A tyrosine, flanked by lysines and an arginine, sits in a helix that runs beside a hydrophobic strand. Together, helix and strand form the site addressed here, on the BLUF domain of photoactivated adenylate cyclase subunit alpha from Euglena gracilis. The binder is an antibody Fv.

Target: LITLTYISQAAHPMSRLDLASIQRIAFARNESSNITGSLLYVSGLFVQTLEGPKGAVVSLYLKIRQDKRHKDVVAVFMAPIDERVYGSPLDMT

Starting design: VH: QVQLQQSGPRLVRPSQTLSLTCAISGDSVSSTLHSWSWIRQSPSRGLEWLGRTYHDGQWGNDYAVSVKSRITVNPDTSRNQFTLQLNSVTPEDTALYYCARNTKGEDPDIFHYFDYWGQGTLVTVSS VL: QSALTQPASVSGSPGQSITISCTGTSSDVDFGLDFNWYQQHPDKAPKVLLYEDSERPSGVSSRFSGSKSGNTASLTISGLQAEDQADYHCSSLFLNRGEVFGGGTKLTVL

Predicted complex (target, then binder):
């Protein structure tokens, strides 16, 4: 298991409907890949933490970097973990 | 017997687009087990990965930060090949260009090392 | 330049063992991924020798071995032979950079 946190800049201001759509799609994708985590949207920035098997988390992060809904994506933390902090595929705040 | 055969021009003028093609035999460009990369080599920078295309349910790309604004790597499933387009070239883009197949190691989710390489194409950018 | 640092050259005599190092940039986010090694003879494309730090593909001699300690990978060639004279490149996947190659090491067999 690893944890990975990235920061990015939203490509445009995100509405509540935009965020709900992101949550729905990301939840299903994370669940199917044994990934748990969180997504925070504040002041035009995304902060997301992903927890799961190393290969799945790294693979997902590389796809997330190409998503057109944000830019300037930078992983700022990655480490092995013994247990998950988040209980669901996506905790949104 | 996987083979990668490159083609494309050897001379490109500054500000133009460098275009190369890599034809694949013995495998499919749409295989979910592999991804397809362009790598270049110059005396000043050594080996430099430029980007890749892959299919894992839908087509995706990864590009090196240094060329991200100028590069496109596209699959062509009908011809079983993939292409490099590098826009707005300068003499610093002069290099020996390789196509290569990425493959997975023991981790089934990550394309990690390059197991088959094309023959190389020396591209000179000069007026 | 590159996030992976290799010595520019190493040399050895036939029958000796030599080791080539590859050291990554010390960063919390740019490391933790496995290293690969490639051999490149003059005018030839690189050929993979090792992947995932120490795994040998089929057809690669057991004289080539690899290890990793911290952010430094090592390629060891035992029983050095004249045909081992070549350039050797390490590589790794970096989260924010993609695939990165070291600057390469020229091995001379004397």
């Amino acid at each position: 298991l690893i944890t990975l946190t990235y920061i990015s800049q939203a490509a445009h201001p995100m509405s509540r409907l935009d965020l709900a759509s992101i949550q729905r799609i990301a939840f299903a994708r994370n669940e199917s890949s044994n990934i748990t985590g969180s997504l925070l949207y504040v002041s035009g920035l995304f902060v997301q933490t992903l927890e799961g098997p190393k290969g799945a988390v790294v693979s997902l992060y590389l796809k997330i970097r190409q998503d057109k809904r944000h830019k300037d994506v930078v992983a700022v933390f990655m480490a092995p973990i013994d247990e998950r902090v988040y209980g669901s595929p996506l905790d949104m705040t | 017997q996987v083979q990668l055969q490159q083609s494309g021009p050897r001379l490109v003028r500054p500000s133009q687009t460098l275009s190369l093609t890599c034809a694949i035999s013995g495998d499919s460009v749409s295989s979910t087990l592999h991804s397809w990369s362009w790598i270049r080599q110059s005396p000043s920078r050594g080996l430099e990965w430029l980007g890749r295309t892959y299919h894992d349910g839908q087509w995706g790309n990864d590009y090196a930060v240094s060329v991200k604004s100028r590069i496109t790597v596209n699959p062509d499933t009908s011809r079983n090949q993939f292409t490099l387009q590098l826009n707005s070239v300068t003499p610093e883009d002069t290099a020996l260009y390789y196509c290569a197949r990425n493959t997975k190691g023991e981790d089934p989710d990550i394309f990690h090392y390059f197991d088959y390489w094309g023959q190389g194409t020396l591209v000179t950018v000069s007026s | 330049q590159s996030a992976l640092t290799q010595p520019a050259s190493v040399s050895g005599s036939p029958g000796q063992s030599i080791t080539i190092s590859c050291t990554g940039t010390s960063s919390d986010v740019d490391f933790g991924l496995d290293f690969n090694w490639y051999q490149q003879h003059p005018d030839k494309a690189p050929k993979v020798l090792l992947y995932e730090d120490s795994e040998r593909p089929s057809g690669v001699s057991s004289r080539f071995s690899g290890s990793k300690s911290g952010n430094t990978a090592s390629l060891t060639i035992s029983g050095l032979q004249a045909e081992d004279q070549a350039d050797y490149h390490c590589s790794s996947l970096f989260l924010n950079r993609g695939e990165v190659f070291g600057g390469g090491t020229k091995l001379t067999v004397l």

Every structure and binding effect below is computed rather than measured. Numbering is sequential along each chain. Binder residues are marked VH or VL, and unmarked residues are the target's. Each variant is built on and compared with the working design, the best so far.

## Variant 1

What follows from VH L33S and H34S in CDR-H1, with VL D30G in CDR-L1?

Prediction: Computed binding stays about level. Neither VH position holds a target contact before or after, and VL Gly30 only grazes Met78. VL Phe31 gains packing against Lys54 and Val58 to no net benefit, so the starting design stays.

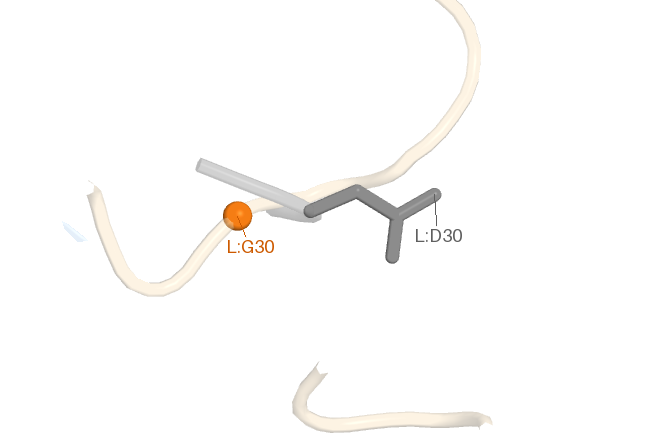
VL D30G, with the old side chain gray and the new one orange; target residues, blue in the close-ups, are too distant to appear here. Dashes in these pictures mark polar contacts in a single prediction; the text follows the consensus of the predictions, so the two can differ.

## Variant 2

How does VL G32V, in CDR-L1, fare alone?

Prediction: It ranks about the same. Unlike the glycine, the valine rests against Met78 and makes a backbone hydrogen bond to Lys54, while VL Leu95 loses Val58. The substitution is not kept.

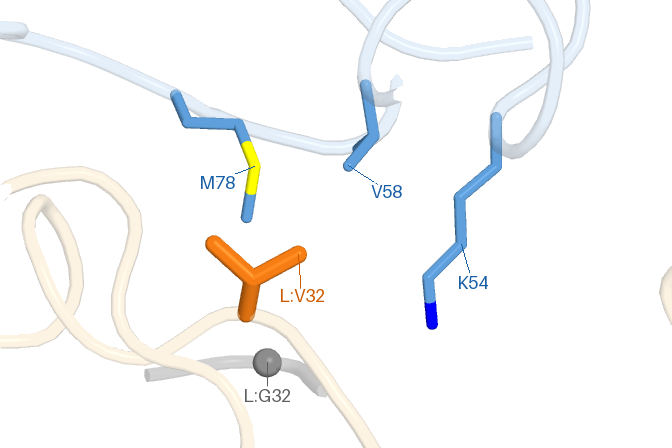
VL G32V with Lys54, Val58 and Met78.

## Variant 3

What if VH H55Y (CDR-H2) joins VL G32Y (CDR-L1) and VL F94D (CDR-L3)?

Prediction: Predicted affinity increases, and all three substitutions enter the working design. None of these positions steadily touches the target before or after, but their neighbours gain contacts. VL Leu33 meets Met78, VL Asp34 forms a salt bridge with Lys54, and the VL Leu95 backbone hydrogen-bonds to Tyr61. The VL loops may be seated differently, though no single substitution can be credited.

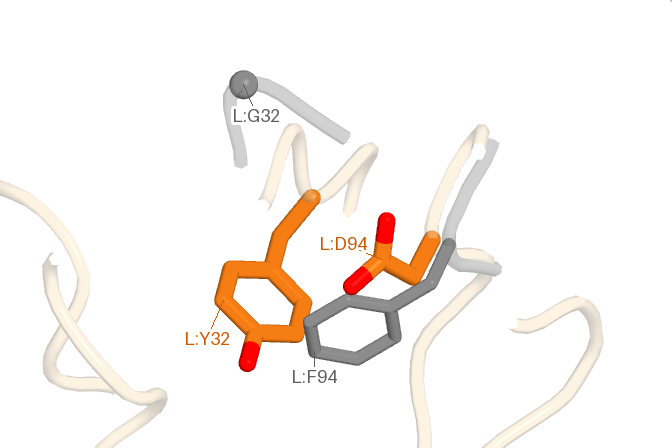
VL G32Y and F94D, with the old binder overlaid on the new pose and no target residue near enough to draw.

## Variant 4

What comes of VH V29I, G60N and T103P, one in each VH CDR?

Prediction: The ranking hardly moves, and the working design stands. All three positions start without steady contacts, and only VH Asn60 comes to brush Lys63. New hydrogen bonds elsewhere, to Ser59 and the Arg65 backbone, bring no evident advantage.

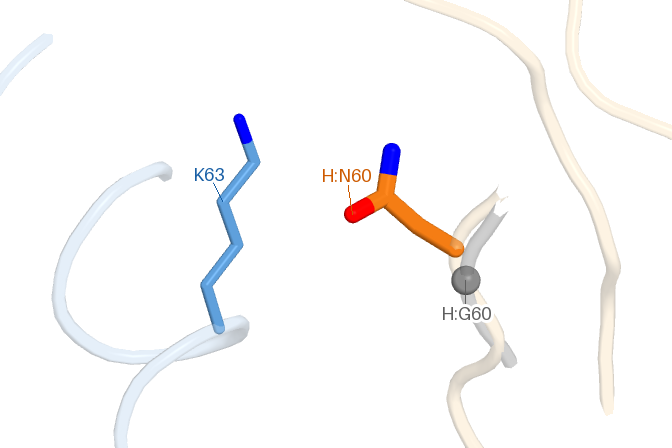
VH G60N beside Lys63.

## Variant 5

How does CDR-H3 respond to VH D107W, D109L and I110S?

Prediction: Computed binding goes down. VH Trp107 loses the aspartate's faint contact with Lys54 and Gly55, and VH Leu109 trades packing on Gly55 and Ala56 for a backbone hydrogen bond to Ser59. VH Ser110 gives up the isoleucine's hold on Gly55 and Val58. Poorer coverage of this nonpolar end of the helix is a plausible cause.

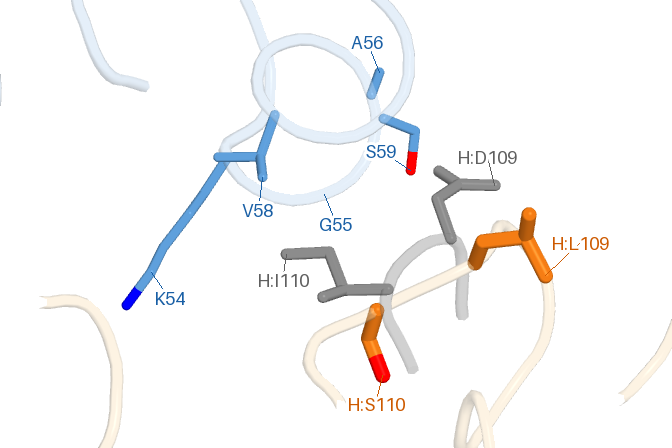
VH D109L and I110S with Lys54, Gly55, Ala56, Val58 and Ser59.

## Variant 6

Where does VH D109N with VL F31I rank?

Prediction: About level with the working design, which is retained. VH Asn109 keeps Gly55 but not Ala56. In CDR-L1, VL Ile31 lies along the strand from Ala75 to Met78 just as the phenylalanine does, suggesting that an aromatic ring is optional there.

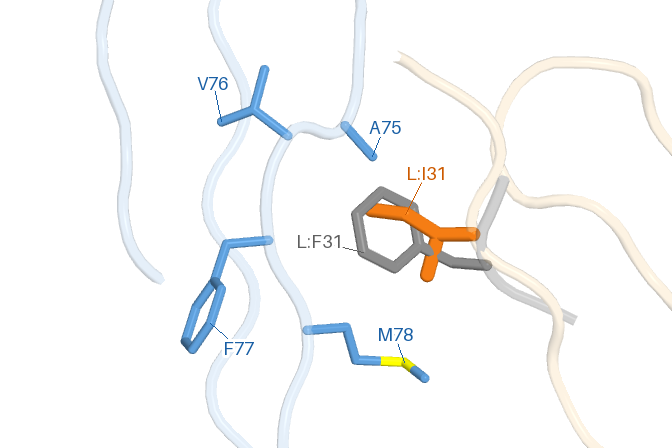
VL F31I with Ala75, Val76, Phe77 and Met78.

## Variant 7

What does VH G60W do in CDR-H2?

Prediction: Computed binding goes up, and the substitution is carried forward. Where glycine has no lasting contact, tryptophan lies against Lys63 and Gln66. VH Asp56 also gains packing on Lys63, and the VH Asn61 backbone hydrogen-bonds to Gln66. The broad ring probably covers the aliphatic stems of these long polar side chains, which the smaller asparagine of variant 4 does not.

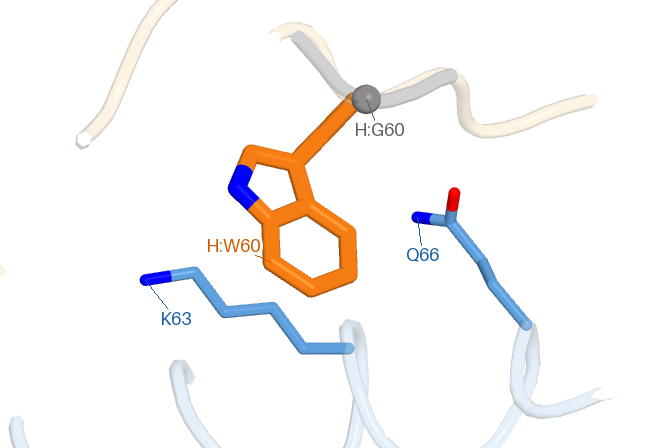
VH G60W with Lys63 and Gln66.

## Variant 8

What is the effect of VH L33S with VL G98L, in CDR-L3?

Prediction: The pair ranks slightly better, and both are kept. VH position 33 remains off the target, while VL Leu98 adds a light touch on Leu62 and Arg65. That makes the leucine the likelier contributor, although it is not tested alone.

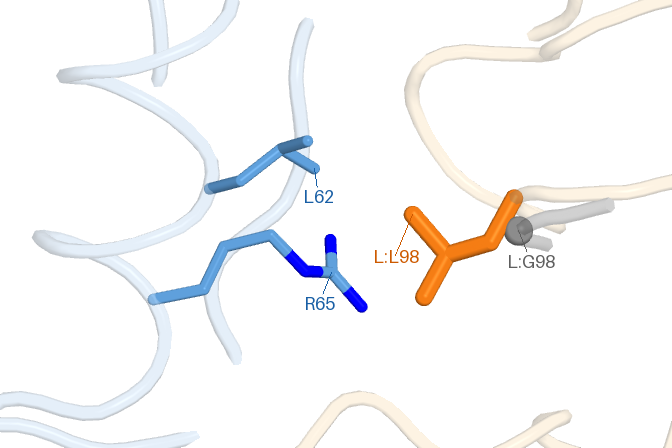
VL G98L near Leu62 and Arg65.

## Variant 9

How do VH S33A, VH W60Y and the CDR-L2 substitution VL E55K compare?

Prediction: Predicted affinity is essentially unchanged, and none is adopted. VH Tyr60 meets Lys63 and Gln66 as tryptophan does, consistent with either aromatic ring serving. The other positions stay clear of the target.

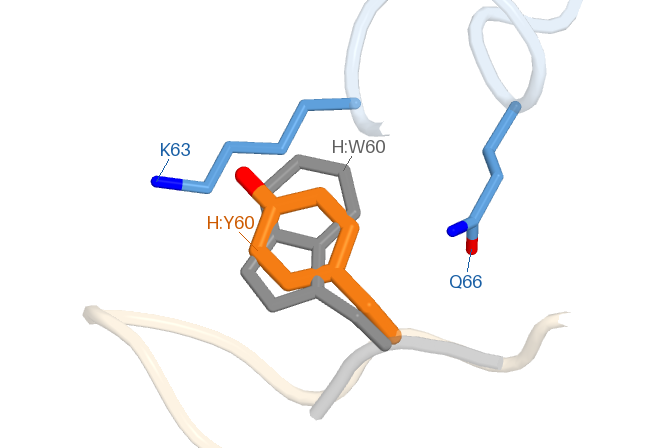
VH W60Y with Lys63 and Gln66.

## Variant 10

What happens with VH W60E, N61S and D109W?

Prediction: Predicted affinity decreases. VH Glu60 keeps Gln66 but loses Lys63, and the salt bridge from VH Asp56 to Lys63 goes too. VH Ser61 preserves the backbone bond to Gln66, and VH Trp109 adds contact with Ser59. Releasing Lys63 may be the main cost, perhaps compounded by VL Lys68 approaching the like-charged Lys54.

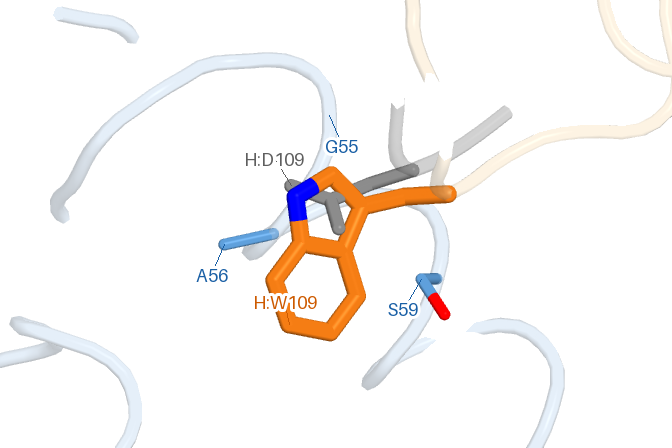
VH D109W with Gly55, Ala56 and Ser59.

## Variant 11

What does VL F31L do by itself?

Prediction: Computed binding holds steady, so phenylalanine stays. Leucine covers the same stretch from Ala75 to Met78, again suggesting that hydrophobic bulk suffices. VL Leu95 loses Val58 and VL Asn96 loses its hydrogen bond to Tyr61, without apparent penalty.

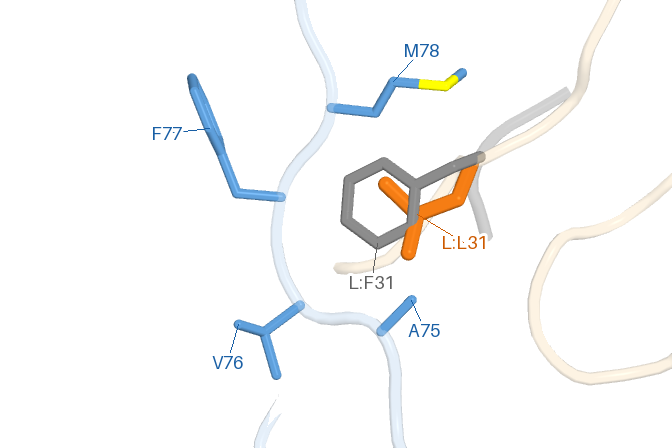
VL F31L along Ala75 to Met78.

## Variant 12

What results from VL F31Q, D94Y and L98G?

Prediction: This variant ranks worse. VL Gln31 hydrogen-bonds to the Met78 backbone but loses Val76, VL Gly98 no longer reaches Leu62 or Arg65, and VL position 94 still makes no contact. VL Leu33 also leaves Met78. A polar side chain may suit the hydrophobic strand poorly, but the other substitutions alter positions from earlier gains and could share the cost.

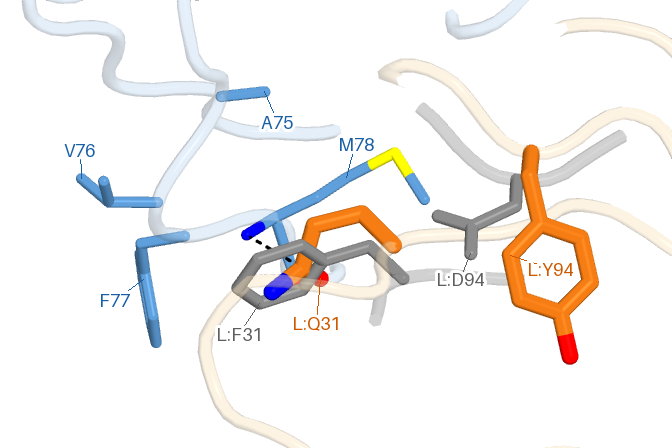
VL F31Q and D94Y with Ala75 to Met78.

## Variant 13

How does VL N96E play out in CDR-L3?

Prediction: Computed binding goes down. The asparagine nestles against Val74 and Ala75 and hydrogen-bonds to Tyr61 and the Ala75 backbone. Glutamate exchanges all this for a salt bridge with Arg65, and VL Leu95 loses Ala75 and its backbone bond to Tyr61. A short amide, able to donate as well as accept hydrogen bonds, seems to fit better than a longer carboxylate.

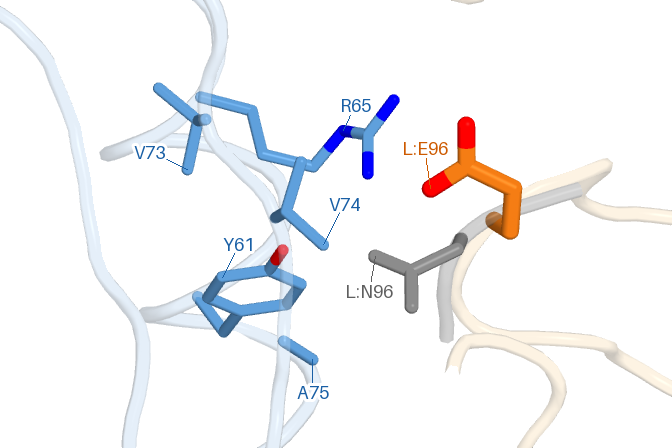
VL N96E with Tyr61, Arg65, Val73, Val74 and Ala75.

## Variant 14

What about VH W60N and N61S together with VL N96V?

Prediction: Predicted affinity decreases sharply. VH Asn60 lets go of Lys63 and Gln66, and VH Ser61 only skims Gln66. VL Val96 replaces the asparagine's contacts with a backbone bond to Arg65, while VL Leu95 slips off Leu4 and Val58. Disrupting both the helix and strand contacts probably explains the size of the drop.

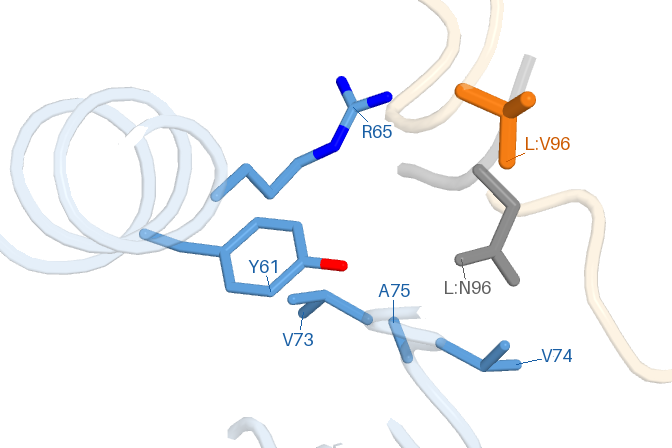
VL N96V with Tyr61, Arg65 and Val73 to Ala75.

## Variant 15

Where do VH D56Y, in CDR-H2, and VL F31V lead?

Prediction: The pair ranks far worse. VH Tyr56 still leans on Lys63 but cannot form the aspartate's salt bridge, and VH Trp60 loses Gln66. VL Val31 retains Ala75 and Met78 but misses Val76 and Phe77. Lost charge pairing and shorter reach are both plausible causes, and this variant cannot separate them.

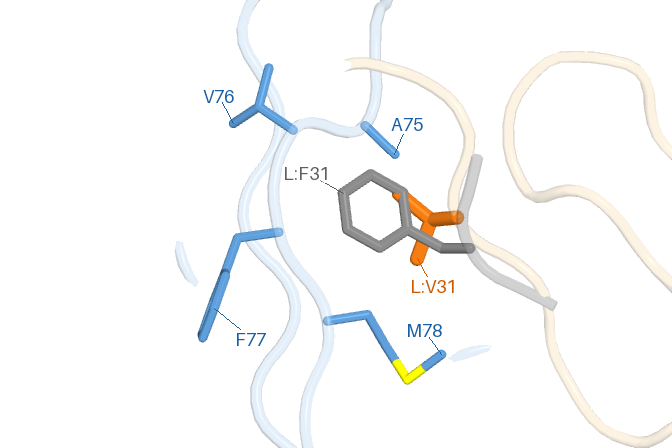
VL F31V with Ala75, Val76, Phe77 and Met78.

## Variant 16

What does VL L93Y bring to CDR-L3?

Prediction: Predicted affinity decreases. The leucine lightly brushes Val58 and Leu62, whereas tyrosine settles against Leu62, and further contacts appear with Ala56 and Val74. The contacts do not explain this result.

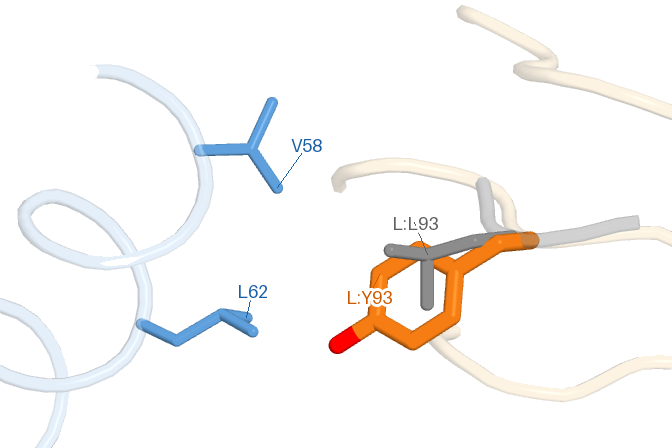
VL L93Y with Val58 and Leu62.

## What the predictions favor

The best design is variant 8, which carries VH L33S, H55Y and G60W with VL G32Y, F94D and G98L. It ranks far better than the start, and its interface is modelled with confidence.

Final design: VH: QVQLQQSGPRLVRPSQTLSLTCAISGDSVSSTSHSWSWIRQSPSRGLEWLGRTYYDGQWWNDYAVSVKSRITVNPDTSRNQFTLQLNSVTPEDTALYYCARNTKGEDPDIFHYFDYWGQGTLVTVSS VL: QSALTQPASVSGSPGQSITISCTGTSSDVDFYLDFNWYQQHPDKAPKVLLYEDSERPSGVSSRFSGSKSGNTASLTISGLQAEDQADYHCSSLDLNRLEVFGGGTKLTVL

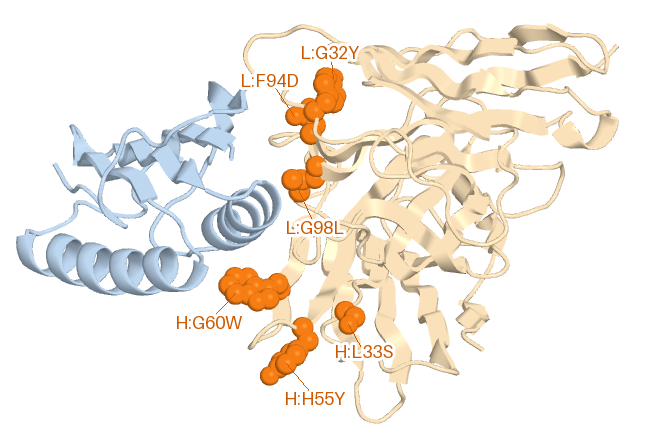
The final complex, with the target pale blue, the binder pale orange and side chains that differ from the start as orange spheres.

Along the helix, the predictions favor acidic partners for the lysines, VH Asp56 for Lys63 and VL Asp34 for Lys54, and an aromatic ring at VH 60 over Lys63 and Gln66. VH Asp107, Asp109 and Ile110 in CDR-H3 cover the area around Gly55, with asparagine tolerated at VH 109.

Along the strand, they favor phenylalanine, leucine or isoleucine at VL 31. Leucines at VL 33 and VL 95 span Val58 and Met78, and VL Asn96 supplies a small amide between Tyr61 and the Ala75 backbone. Leucine at VL 98 may add a little.

They disfavor glutamate at VL 96 and tyrosine at VL 93. On the weaker evidence of combined substitutions, they also argue against removing the charge at VH 56, glutamate or asparagine in place of the ring at VH 60, serine at VH 110, valine at VL 96, and valine or glutamine at VL 31.